Student: Which surface of the target does this minibinder cover?

Tutor: Mainly a face of beta strands on a DUF503 domain-containing protein, with the binder's third and fourth helices lying against it. All structures and outcomes here are computed rather than measured.

Student: The target sequence is: MTRTRDQGFAGLLVVDLTLPGSQSLKDKRSPLRSIRQRLRDAGFSVAEVAHHDTWQRAQLAISVVARTAGDVDRLLDEAVRMCDRPDVDIVVRQHNVIGMDEL

The starting binder, our first working design, is: KKKKRSAEEFVQERRDDFLRWALAALGLDEEEDEEEEEEEDEEEIELREFLRSMIRRLRRFGDWDEEDLQRFLIRFLEMIMES

Co-folded model of the target and the binder:
């Protein structure tokens, strides 16, 4: 209980995904499920935060916690690659590392 | 006529409610008055699980006090809203 507040960094990645070949919400769910599973298996938290009713678009928020800002930055870059597939176009909207206030 | 809103718009319209959601995800607020019957969409459930998972991970890393966790959640929500 000695470390009070200079521990850890959190990262936020927000990406817009476009699935130009999707013809239904059901078609959209399969690539999203695959992407989300890969991210979860790698230790990220993931949520869909926009475009829930759009066949060809999704916005994901992805977060991770690590001990250093460099680790967070590298993990967010990995998360972008895990979203990368031939049937999905990606636009990164946020890529931020948030540290606690340290003295 | 039913309205469908993006998550961004949902967050903007519920800024105060989001603070209450964040406190509930931490287990620190008394629930309002409930209405459990309101329809919980998959997006609401998913966002709550996202916040809870993140809070649990942060708590494992260090001694974050409640105020720091609230600030962190607000910044996260603000960045999502701006996306």
């Amino acid at each position: 209980m000695t470390r009070t507040r200079d521990q850890g960094f959190a990262g936020l990645l927000v990406v817009d995904l476009t699935l130009p070949g999707s013809q239904s919400l059901k078609d959209k769910r399969s690539p999203l499920r695959s992407i989300r599973q890969r991210l979860r298996d790698a230790g990220f938290s993931v949520a869909e935060v926009a475009h829930h009713d759009t066949w060809q678009r999704a916005q994901l928020a992805i977060s991770v916690v690590a001990r250093t800002a460099g680790d967070v930055d590298r993990l967010l870059d990995e998360a972008v690659r895990m979203c990368d597939r031939p049937d999905v176009d990606i636009v990164v909207r946020q890529h931020n590392v948030i540290g606690m206030d340290e003295l | 006529k039913k309205k469908k809103r993006s998550a961004e718009e949902f967050v903007q319209e519920r800024r105060d409610d989001f603070l209450r959601w964040a406190l509930a995800a931490l287990g620190l607020d008394e629930e309002e008055d409930e209405e459990e019957e309101e329809e919980e969409d998959e997006e609401e459930i998913e966002l709550r699980e996202f916040l809870r998972s993140m809070i649990r991970r942060l708590r494992r890393f260090g001694d974050w006090d409640e105020e720091d966790l609230q600030r962190f959640l607000i910044r996260f929500l603000e960045m999502i809203m701006e996306s």

Is binding better after the binder edit F61H, or not?

Tutor: Not better; the prediction is about unchanged. On helix 3, F61 lies against target V65, A66 and R67, while the more polar histidine keeps only V65. F61 stays.

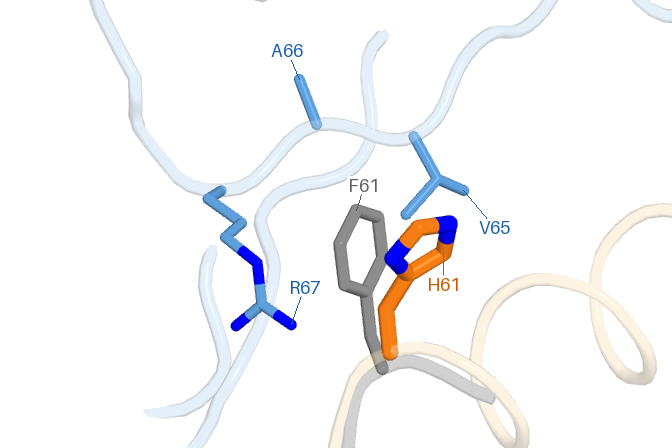
F61H beside target V65, A66 and R67, with the old side chain gray, the new one orange and target residues blue. In every panel, a dashed line is a polar contact in that particular model; some don't hold up in repeat predictions, and the text doesn't count them.

Student: In which direction do L47M and F61L push binding?

Tutor: Upward, in the prediction. L61 keeps phenylalanine's partners, and its backbone hydrogen-bonds to target R67. Residue 47 only grazes target V49 either way. Leucine may fit this edge better, but neither edit is isolated. Both enter the working design.

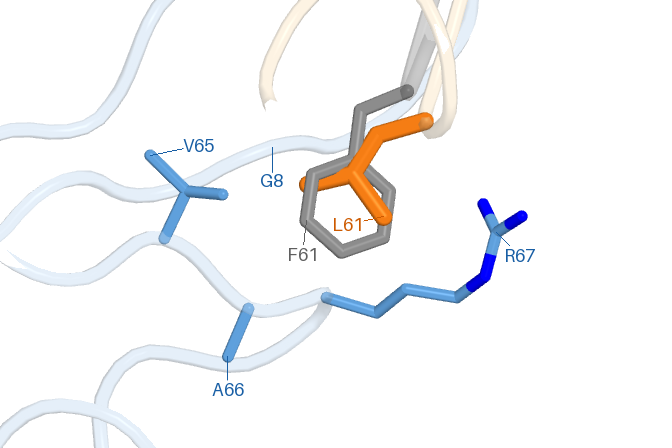
F61L beside target V65, A66 and R67.

Student: Would E46R, L58V, W64Y and L69K be a gain or a loss?

Tutor: A large predicted loss, so none is kept. No reliable pose emerges to explain it. E46 had a salt bridge to target R36, which arginine might repel, and the other three residues all bordered target M100. Any could contribute.

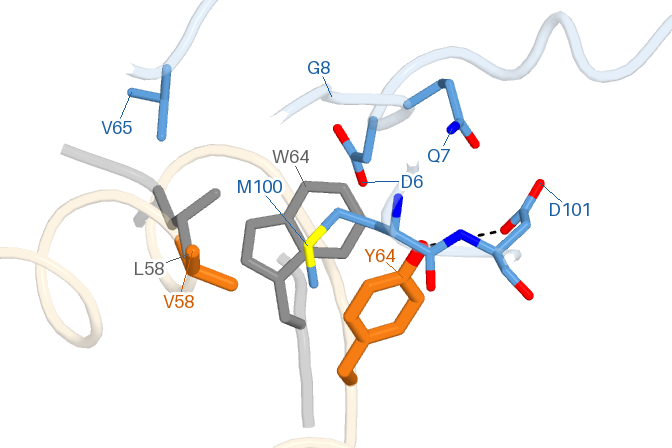
W64Y and L58V near target D6, Q7, G8, V65 and M100.

Student: What happens when the binder carries W64I?

Tutor: Predicted binding deteriorates. The binder's loop residue W64 spans target D6, Q7, G8 and M100, whereas isoleucine scarcely reaches M100. Being hydrophobic is apparently not enough without the broad ring. W64 stays.

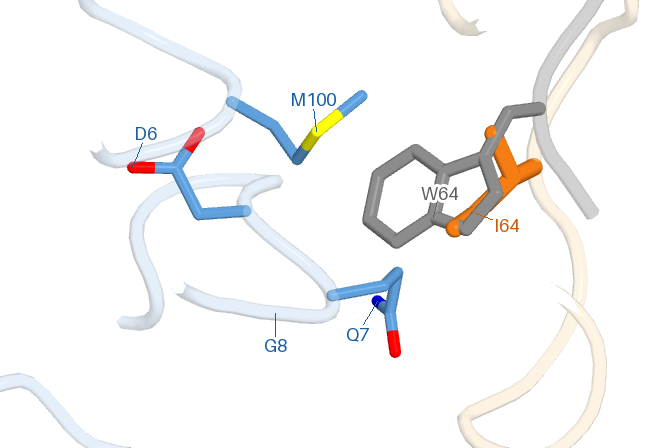
W64I near target D6, Q7, G8 and M100.

Student: Is the binder worse after L61R than the working design?

Tutor: Yes, it is predicted to bind worse. Arginine hydrogen-bonds to the backbone of target V65 but loses target R67, perhaps because both are positive. L61 stays.

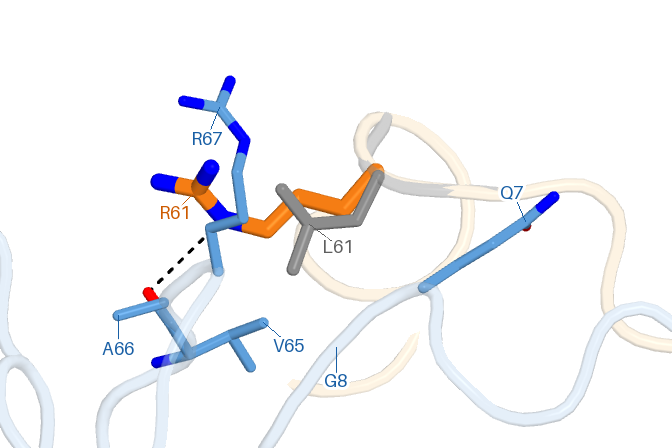
L61R beside target V65, A66 and R67.

Student: Do M54L and R57Q favor or disfavor binding?

Tutor: Neither, as modelled, so they are dropped. L54 rests on target S63 as methionine did. Q57 trades a hydrogen bond to the target's G43 backbone for bonds to its S45 and V65 backbone, plausibly an even exchange.

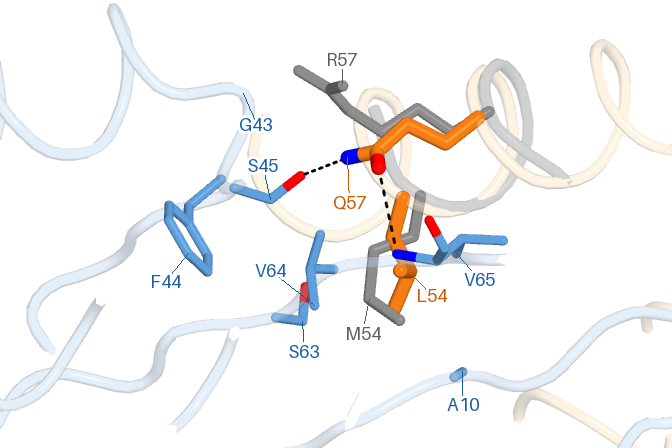
R57Q and M54L near target G43, S45, S63 and V65.

Student: Is binding better after E46F, S53K, L61E and W64F?

Tutor: No, it is predicted to be far worse, and the design is discarded. With no trustworthy pose, the cause is uncertain. Phenylalanine cannot replace E46's salt bridge to target R36, but the residues meeting target S45, V65 and M100 change too.

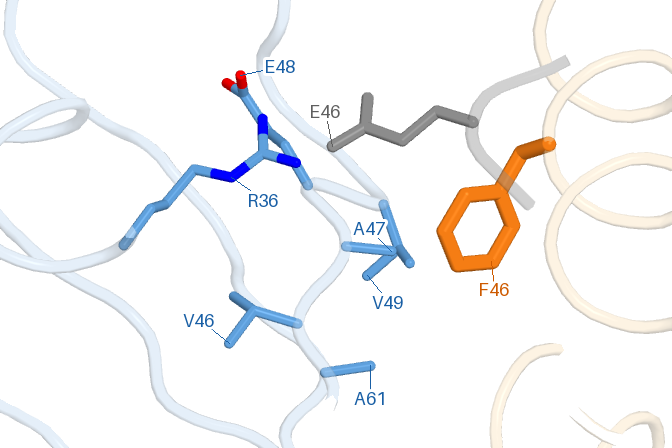
E46F, laid onto the earlier design's pose, near target R36, A47 and E48.

Student: Which way do K3S, R57A, E82N and S83A push binding?

Tutor: Nowhere; the prediction stays put, as does the working design. A57 loses the hydrogen bond to target G43, and A83 swaps one to target Q94 for packing, suggesting both bonds are dispensable. Residues 3 and 82 make little or no contact either way.

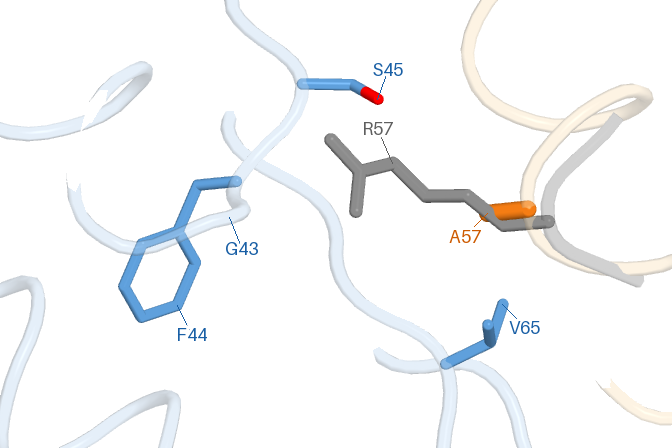
R57A near target G43, S45 and V65.

Student: Would E43T and F76L be a gain or a loss?

Tutor: Neither one, by prediction. T43 gives up a hydrogen bond to target H52. On helix 4, the smaller L76 keeps target L12 but loses G11 and S63. New contacts elsewhere, with target S45 and L103, may compensate. Neither edit is kept.

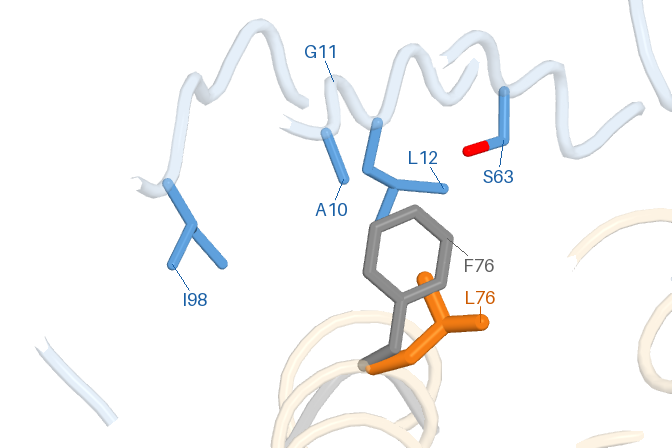
F76L near target G11, L12 and S63.

Student: What happens with F50L and R71Y?

Tutor: Binding is expected to deteriorate, so both are dropped. Leucine keeps F50's contacts with target S45, V46, A47 and A61, but misses I62 and S63. Y71 loses arginine's faint touch on target L103. Reduced strand coverage might matter, but the edits are not separated.

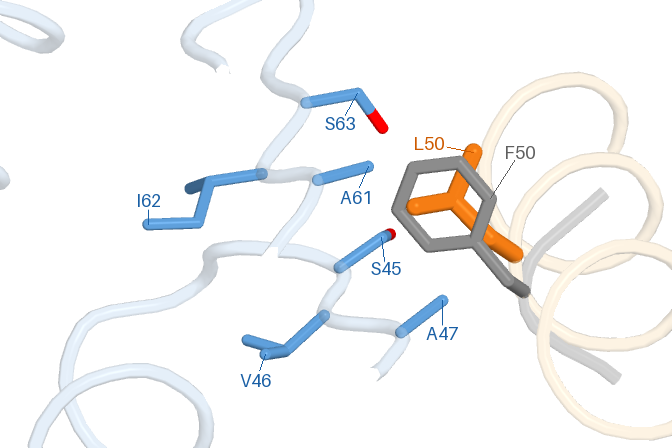
F50L over target S45, A47, A61, I62 and S63.

Student: Is the binder worse after E34A and M79I?

Tutor: No, predicted binding is about the same, and neither is kept. Residue 34 stays off the interface. I79 loses target I98 and a backbone hydrogen bond to target Q94, yet nestles against the target's L12, Q94 and N96, which seems sufficient.

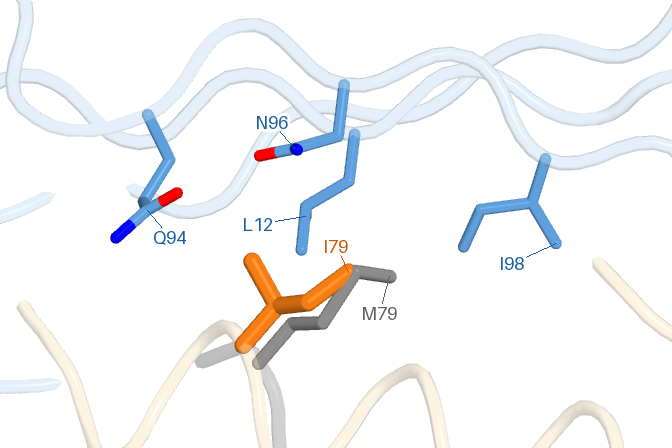
M79I near target L12, Q94, N96 and I98.

Student: Does L61A favor or disfavor binding?

Tutor: It disfavors predicted binding. Alanine only skims target V65 and R67, and the backbone hydrogen bond disappears. This edge seems to need more bulk than a methyl group offers, so L61 stays.

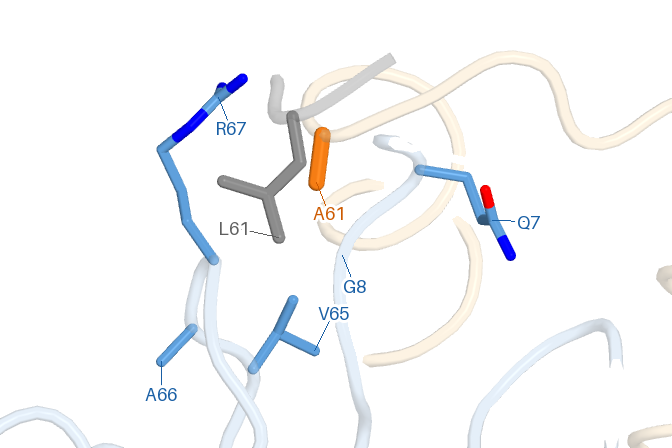
L61A beside target V65, A66 and R67.

Student: Is binding better after F72R and R75F, or not?

Tutor: Not; it is computed to be worse, and both are dropped. R72 hydrogen-bonds to the target backbone at G99 and M100 but leaves target A10, while F75 adds target I98 to its L103 contact. Those gains may not repay replacing a packed ring with a charge.

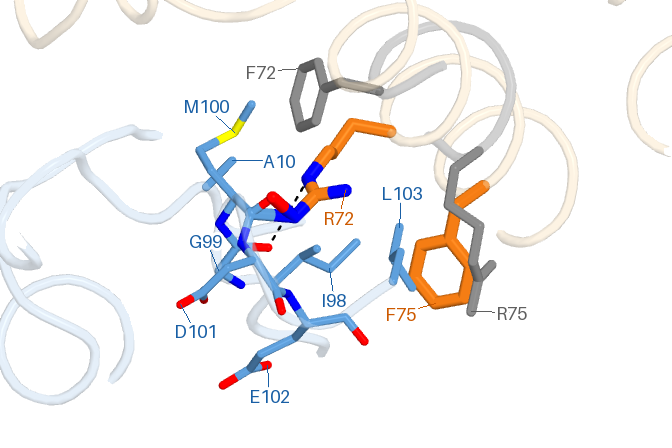
F72R and R75F near target A10, I98, G99, M100 and L103.

Student: In which direction do D68T and F76M push binding?

Tutor: Upward, as modelled, and both join the working design. M76 keeps target L12 but loses G11 and S63, residue 68 still only brushes target M100 and L103, and binder R71 settles onto L103. The design with F76L shifts similarly without improving, so the contacts do not explain this gain.

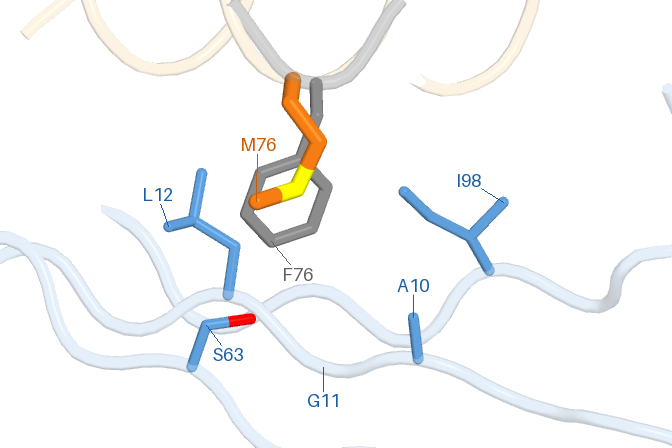
F76M near target G11, L12 and S63.

Student: Would E42R be a gain or a loss?

Tutor: A predicted gain, and it is carried forward. E42 has no lasting contact, whereas arginine lies against target H52. Its long side chain and flat tip may suit the histidine ring. Binder M54 and W64 also pick up target S45 and D6, respectively.

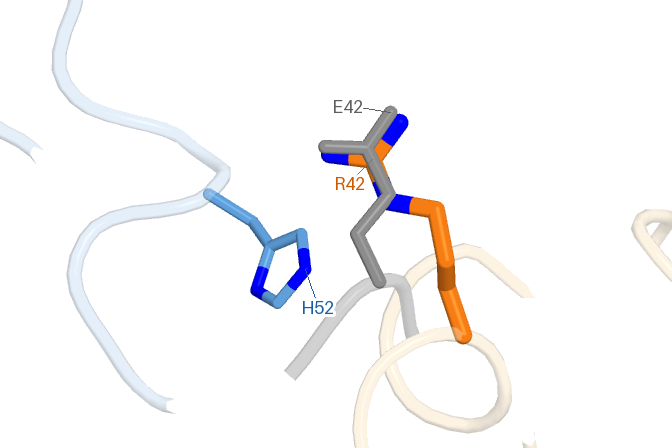
E42R beside target H52, with the old binder laid onto the new pose.

Student: What happens with E43G, F50L, S53E and M54T?

Tutor: Predicted binding improves, and all four enter the working design. E53 trades serine's hydrogen bond to target S45 for packing there and a salt bridge to target R40. T54 hydrogen-bonds to target S63, where methionine only packed. These pairings may outweigh G43 losing the bond to target H52 and L50 losing target I62 and S63. F50L also appears in an earlier, poorer design, so its own effect is unresolved.

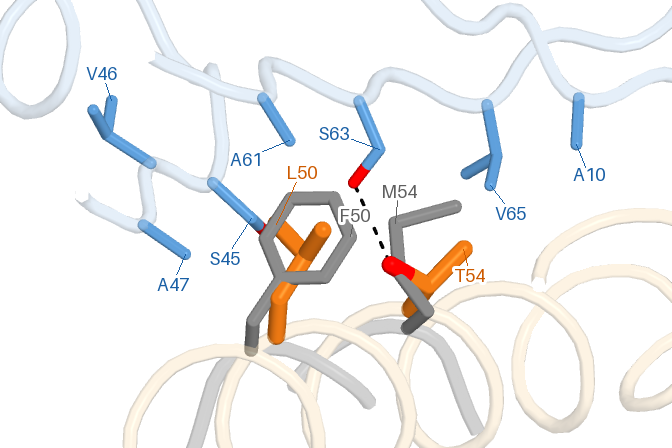
F50L and M54T near target S45, A47, A61 and S63.

Student: Is the binder worse after K4E, L50F, L61W and W64Y?

Tutor: Yes, it is predicted to bind worse, so none is kept. F50 regains target I62 and S63, but W61 loses target A66 and the bond to R67. Y64 keeps target M100, exchanging its Q7 and G8 packing for a hydrogen bond to the G8 backbone. E4 loses a marginal contact with target Q59. A poorer fit at 61 and 64 is one possible cause.

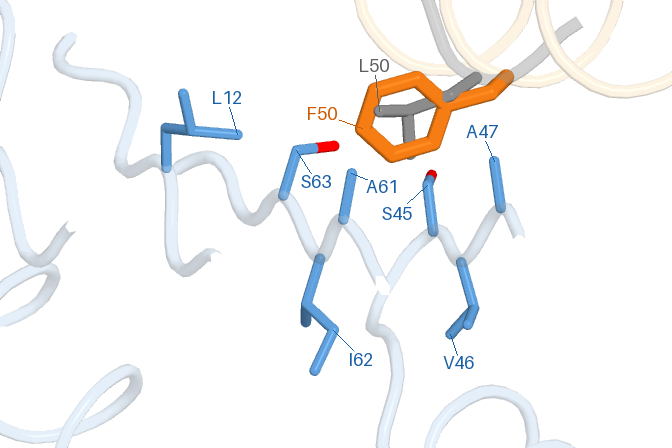
L50F over target S45, A47, A61, I62 and S63.

Student: Do R57A and L77V favor or disfavor binding?

Tutor: Neither, in the prediction, so the working design stands. A57 still meets target V65 but loses hydrogen bonds to target G43 and S45, again suggesting they add little. Residue 77 stays clear of the target.

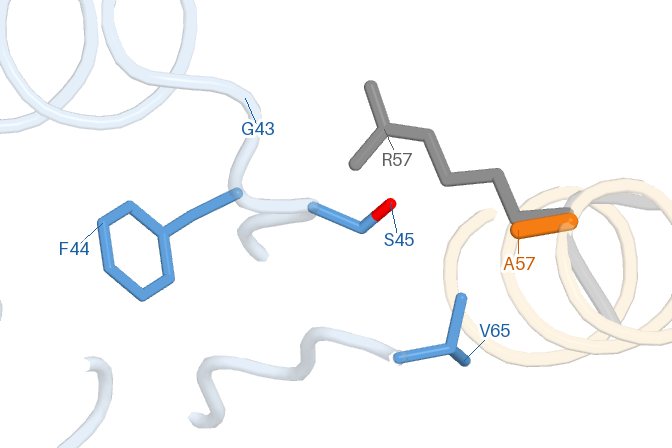
R57A near target G43, S45 and V65.

Student: Which design is best overall?

Tutor: The one carrying E42R, E43G, L47M, F50L, S53E, M54T, F61L, D68T and F76M, predicted to bind far better than the start. Its sequence is: KKKKRSAEEFVQERRDDFLRWALAALGLDEEEDEEEEEEEDRGEIEMRELLRETIRRLRRLGDWDEETLQRFLIRMLEMIMES

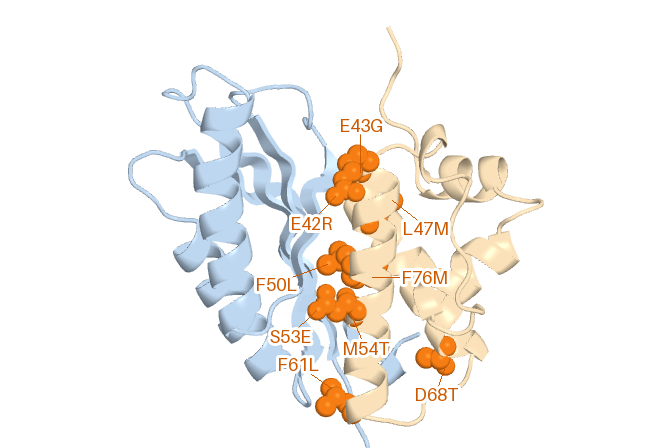
The final complex, with the target pale blue, the binder pale orange and side chains that differ from the start as orange spheres.

Student: What does this target want from a binder?

Tutor: The predictions favor nonpolar side chains over its strands: binder L50 on target A47 and A61, binder F72 on target A10 and I98, and binder M76, M79 and I80 around target L12. Single edits give the clearest support to a medium-sized hydrophobic residue, leucine, at 61, a broad tryptophan at 64, and arginine at 42 beside target H52.

They also favor designs pairing binder E46 and E53 with target R36 and R40, and binder T54 with target S63, though that evidence comes from grouped edits. Position 57 appears tolerant. The predictions argue against alanine or arginine at 61 and isoleucine at 64, and, less certainly, against removing the acid at 46 or putting a positive charge at 72.